Client: The target is an EfeO-type cupredoxin-like domain-containing protein from a Gemmatimonadota bacterium.

Target sequence: MFVISGCGEGEAPASGGSETAPPATVQSALPEVEIDLDEFVVLMDARLPTGPVSLRLANRGFEEHNLAFFVLESDSIVWETDGRLNPGERRSVTLDLAAGEYRAVCNFSDHEDRGMIVEFRAQENTPSGDGADG

Starting minibinder sequence: NLTVTILSVEIKKGNKATITEYNVIDNDGRKWKVKVVEQKGRKRLRVGIQKDDGTWKAFEVDKSDFDYNAPEEEIRKLIAQ

The predicted pose of the binder on its target:
């Protein structure tokens, strides 16, 4: 049984808020990133935030799929799922994502060759200029 | 005579691809998923049937078009193969 605690690679999640919050803070929860796996695509946004994020993975396909992130230029692995997700399986994984350009790949069987490779950028959003609302 | 009922439609979008997923039941009570994968302006079709143990058996269809305005008839034709 896969256990996904919302921590990336066994780390505690970055400090995020609770949904049943006592006094609200400026940032009460980690940004969530949806990634759907299917035959033969990786469905995700082209731009992700930097820092701790909650990856919500869903294998919506009929086959097993893994997911791995590589730094685009160096081809160095950054993170990968623990094994493969079964058809219909969902996971939440916390990952601390540095700014940069990446490839997201399912490299199980021939799935990358079939199209399960996508590029994305992790970038820090411009800080909001409205922080004085008070 | 095969007939189908679409139980739900879900659309999932990514930066470079969209999948339209039809959840379908036929007149024998078999459950199907029919997916239209749109990528780079092209369609690919995939069909799955749910087995008795709840797992899915899937196959790709050698067909690159799907009429979204007549989805039951399109699905019926795909399943009948």

Consultant: All structures and binding outcomes here are computed predictions, not measurements.

Client: What does R44K do in the binder's fourth strand?

Consultant: The modelled interface improves, making this the working design. The arginine only grazes target E39 and F40, and the lysine has no lasting contact, so the benefit may come from the accompanying shift in pose. Binder K12 leaves like-charged target R60 for a salt bridge with target D38. Binder N15 and K16 gain hydrogen bonds to the target backbone at I117 and D113, respectively.

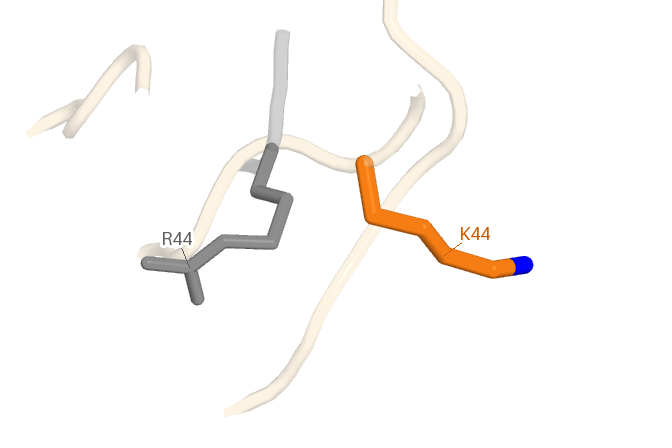
R44K, with the old side chain gray and the new one orange; target residues, blue in other close-ups, are too distant to appear. Here and below, any dashes link polar atoms that lie close in one sampled model; only those that persist from model to model count as bonds in the text.

Client: What about K13L, V37Q and R42V together?

Consultant: That mutant scores far below the working design. Position 13 stays marginal. In the third strand, V37 rests against target E39, F40 and F62, whereas glutamine hardly reaches the surface. In the fourth, valine loses R42's salt bridge to target D113. Either loss could matter.

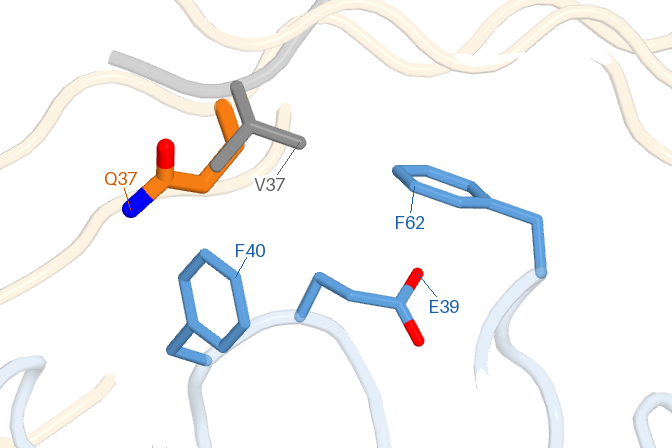
V37Q with target E39, F40 and F62.

Client: And K12N with V47E and G48V?

Consultant: A much weaker binder is expected. Neutral asparagine in the first strand cannot keep K12's salt bridge to target D38. The fourth-strand replacements lose faint contact with target F62, and the pose moves. The lost charge pair is a plausible cause, though it is not isolated.

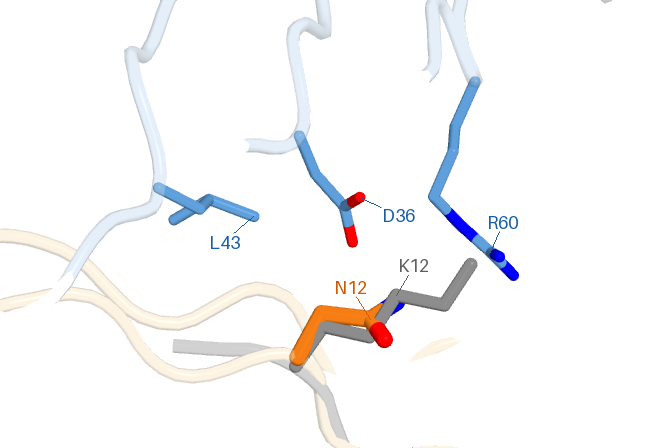
K12N with target D36, L43 and R60.

Client: How do K13Y and K16Y fare?

Consultant: The modelled interface deteriorates sharply. Position 13 has little contact to lose, but loop residue K16 hydrogen-bonds to the backbone of target D113 and lies against R114 and G115. Tyrosine retains only the G115 contact, and binder N15 loses its bond to target I117.

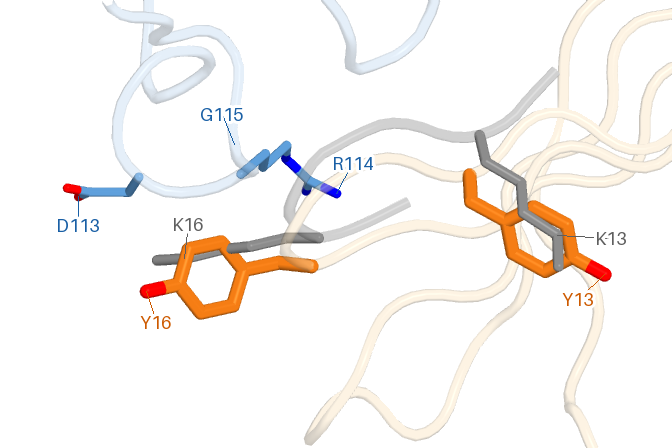
K16Y and K13Y with target D113, R114 and G115.

Client: What about K16D alone?

Consultant: It is predicted to weaken binding greatly. Aspartate makes no stable contact, and binder N15 again loses target I117. In this pose, the loop seems to need lysine's reach and its ability to donate a hydrogen bond.

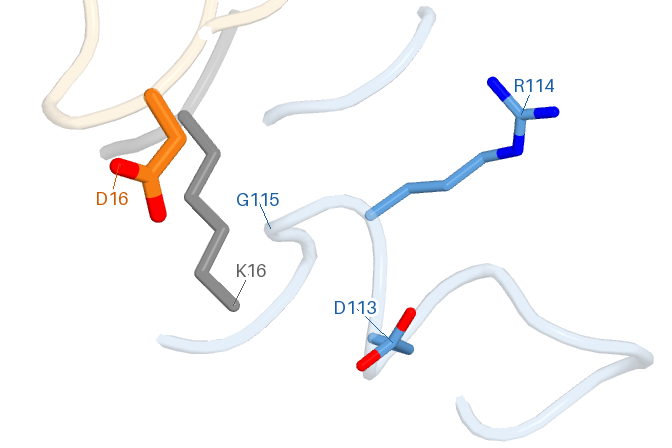
K16D with target D113, R114 and G115.

Client: What happens with K35S in the third strand?

Consultant: It scores far below the working design. K35 forms a salt bridge with target D38, hydrogen-bonds to the backbone of R60 and leans on F62. Short, uncharged serine only brushes the target, and the pose shifts. This suggests that the lysine anchors the interface.

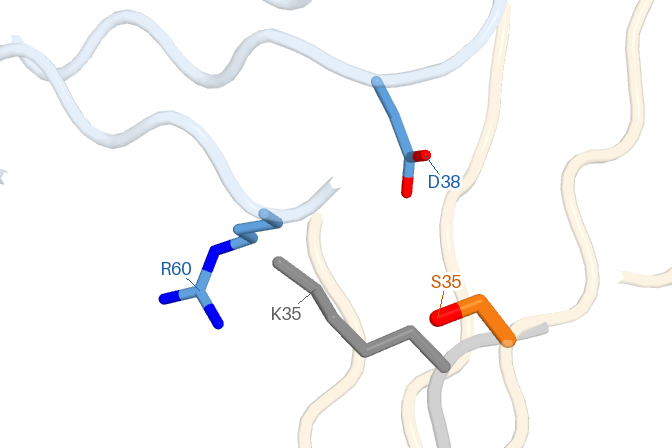
K35S with target D38 and R60.

Client: And K35R paired with R42E?

Consultant: The modelled interface deteriorates badly, leaving no reliable pose to inspect. Arginine keeps the charge at 35 but has a bulkier tip, while glutamate at 42 would put an acid where the binder pairs with acidic target D113. Either could be responsible.

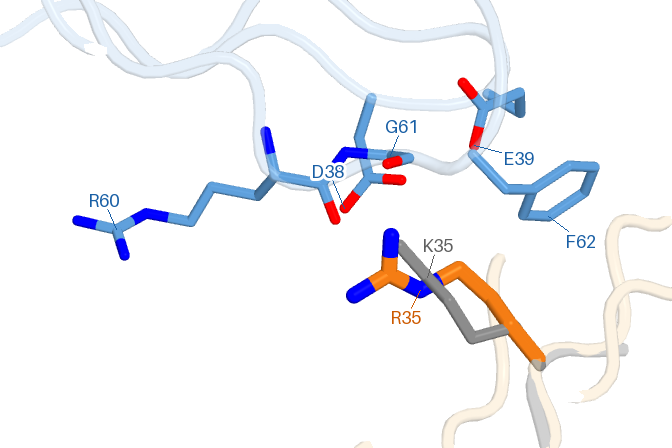
K35R, overlaid on the earlier pose, with target D38, R60 and F62.

Client: How about K12Y, K35F and Q39I?

Consultant: This mutant is expected to bind far more weakly, and its placement is uncertain. The aromatic rings cannot reproduce the lysines' salt bridges to target D38. Nor can isoleucine's side chain supply the hydrogen bond from third-strand Q39 to target R114.

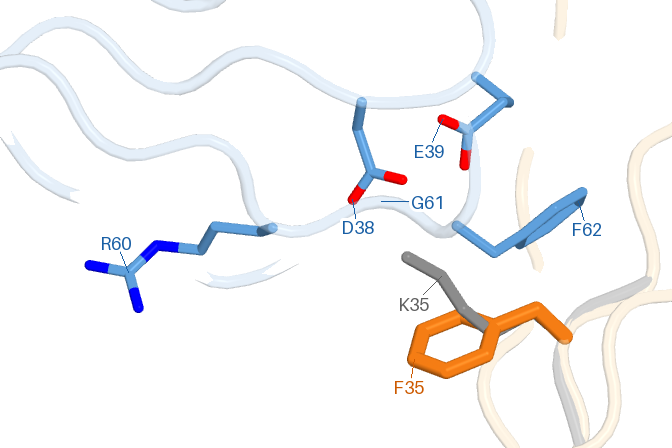
K35F, overlaid on the earlier pose, with target D38, R60 and F62.

Client: What of N15H, K35P and Q39T?

Consultant: They score far below the working design, with no dependable pose. Proline removes the charge at 35 and tends to disrupt strands. The other replacements alter hydrogen-bond partners of target I117 and R114, so the cause remains unresolved.

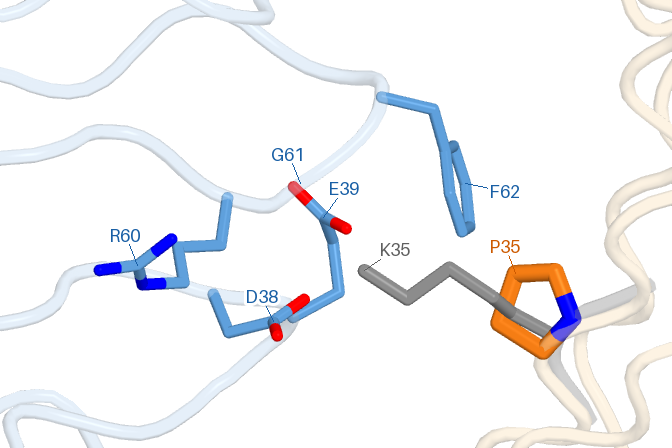
K35P, overlaid on the earlier pose, with target D38, R60 and F62.

Client: And A17K, R42E and V47I?

Consultant: Predicted binding weakens severely, and no trustworthy pose emerges. Second-strand A17 sits against target F40, where lysine may be too large. R42E again reverses the charge facing target D113, while V47I alters a residue that scarcely meets target F62.

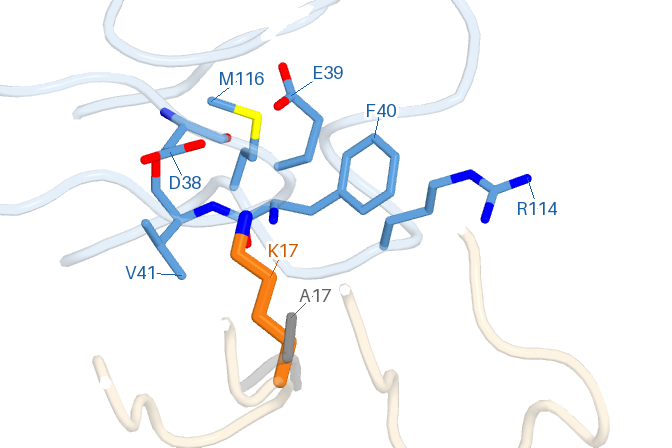
A17K, overlaid on the earlier pose, with target F40, V41 and R114.

Client: What do I19L and A58E do?

Consultant: The modelled interface improves, and both join the working design. In the second strand, leucine keeps isoleucine's contact with target D38 but drops E39. In the fifth, glutamate lies against target F62, as alanine does. Binder W56 gains contact with target G61, but these small differences do not clearly explain the gain.

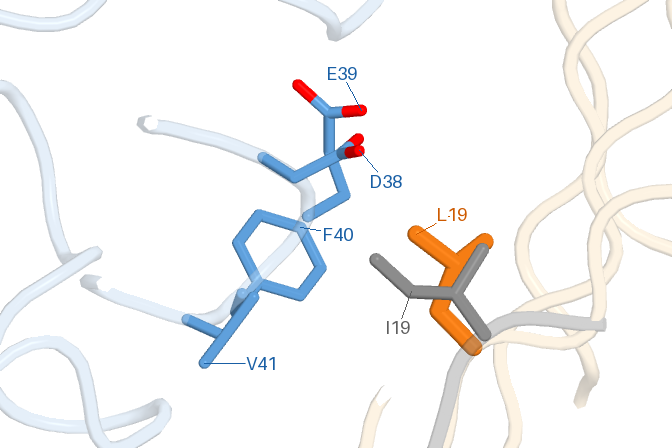
I19L with target D38, E39, F40 and V41.

Client: What about K12R, K33Q and R46A?

Consultant: The mutant is expected to be a stronger binder and becomes the working design. Arginine's broad charged tip bridges target D36 as well as D38, despite nearby R60. Third-strand Q33 meets target F62, where lysine has no steady contact, while fourth-strand A46 gives up the salt bridge to target E63.

The pose also shifts. Binder E10 pairs with target R60, N15 bonds backbone to backbone with target M44, and binder K16 loses its bond to target D113. No single replacement can take the credit.

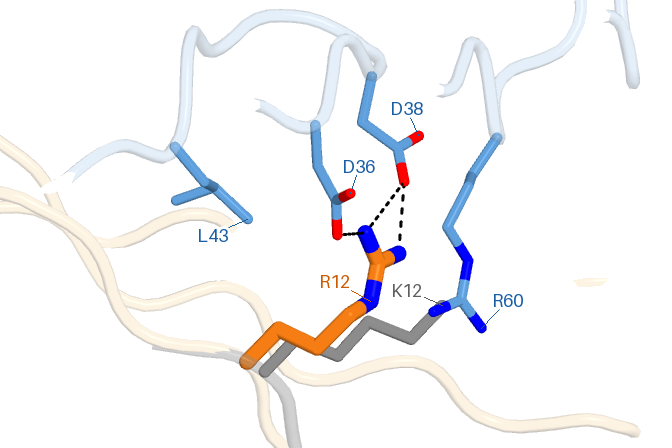
K12R with target D36, D38, L43 and R60.

Client: How does R12Y compare?

Consultant: It scores below the working design. Tyrosine still touches target R60 but loses the salt bridges to D36 and D38. Those attractions apparently outweigh arginine's repulsion from R60.

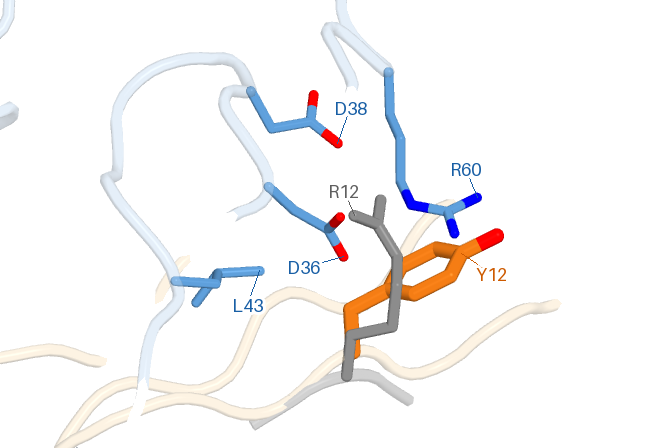
R12Y with target D36, D38, L43 and R60.

Client: And V37T?

Consultant: It is predicted to weaken binding substantially. Valine now rests on target V41, whereas threonine, similar in size but polar, hydrogen-bonds to the backbone of target E39. The pose shifts, costing binder R12 its bridge to target D36 and binder N15 its bond to target M44. The new hydrogen bond seems a poor exchange.

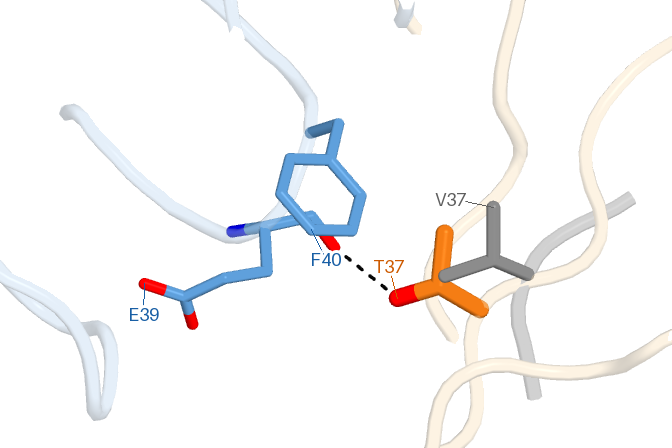
V37T with target E39 and F40.

Client: What happens with A17L and K44E?

Consultant: The modelled interface deteriorates markedly. Leucine meets target V41 and L43 more fully than alanine, and glutamate trades K44's hydrogen bond to the backbone of target R114 for a salt bridge with that residue. Both look reasonable locally. Binder N15 loses target V118 and binder E58 loses target E63, but the contacts do not account for so large a decline.

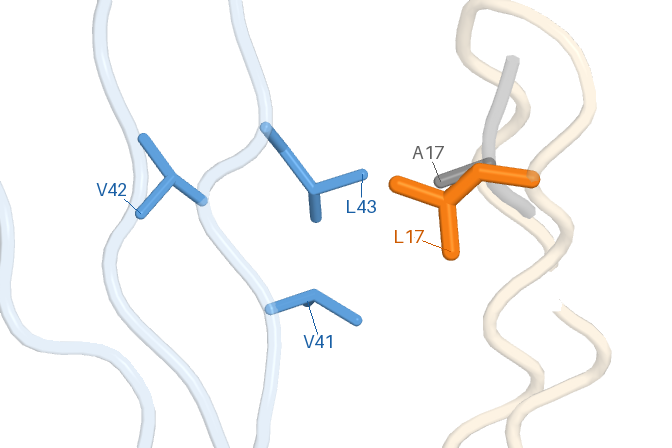
A17L with target V41, V42 and L43.

Client: How about R12W, Q33N and W56L?

Consultant: A far weaker binder is expected, with no credible pose. Tryptophan removes the charge serving target D36 and D38, while the other replacements shrink side chains touching target F62, including fifth-strand W56. Both patches may suffer.

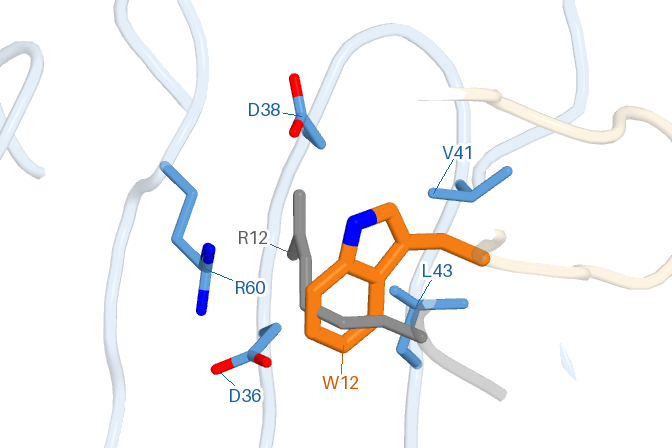
R12W, overlaid on the earlier pose, with target D36, D38 and R60.

Client: And E58L?

Consultant: It scores below the working design. Leucine keeps contact with target F62 and E63 and removes the like-charge pairing with E63, so local chemistry does not explain the result. Elsewhere, binder Q39 loses its hydrogen bond to the backbone of target G115.

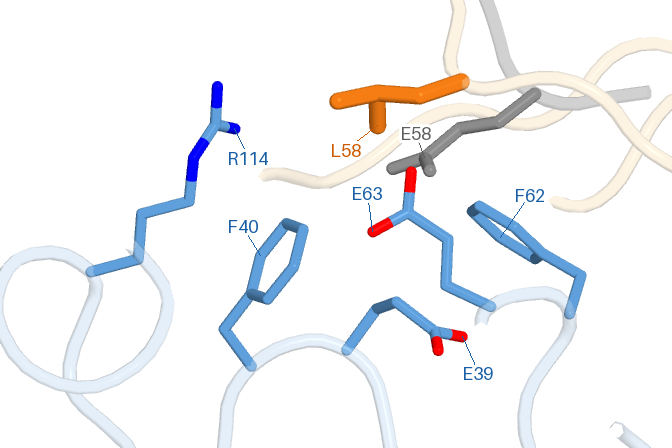
E58L with target E39, F40, F62, E63 and R114.

Client: Which design is best overall?

Consultant: The one carrying K12R, I19L, K33Q, R44K, R46A and A58E. It scores far above the start and has a confidently predicted interface.

Final sequence: NLTVTILSVEIRKGNKATLTEYNVIDNDGRKWQVKVVEQKGRKKLAVGIQKDDGTWKEFEVDKSDFDYNAPEEEIRKLIAQ

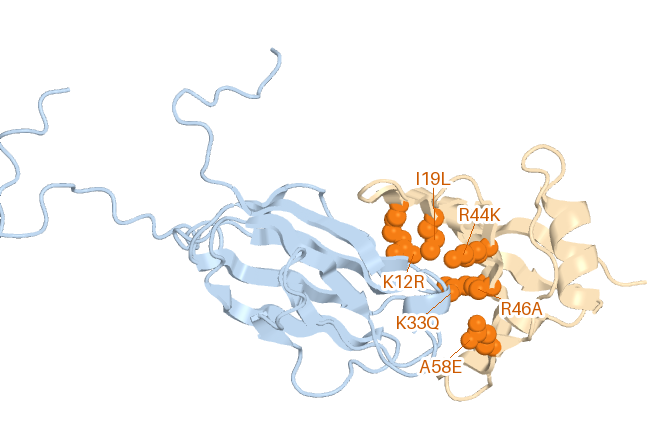
The final complex, with the target pale blue, the binder pale orange and side chains that differ from the start as orange spheres.

Client: What does this target want from a binder?

Consultant: The predictions favor long, positive side chains at its acidic strand: binder R12 for target D36 and D38, and binder K35 for D38 and the R60 backbone. Binder E10 complements the charge of target R60. Target F62 is covered by binder Q33, K35, W56 and E58, and target V41 suits nonpolar binder V37. Binder N15, Q39 and K44 add hydrogen bonds to the target backbone, though these vary with pose.

The predictions argue against serine at binder 35, tyrosine at 12, threonine at 37, aspartate at 16 and leucine at 58. Larger residues at 17 and glutamate at 42 are suspect, but appear only in combinations. An added contact or a removed repulsion is worth judging by what it does to the whole modelled interface.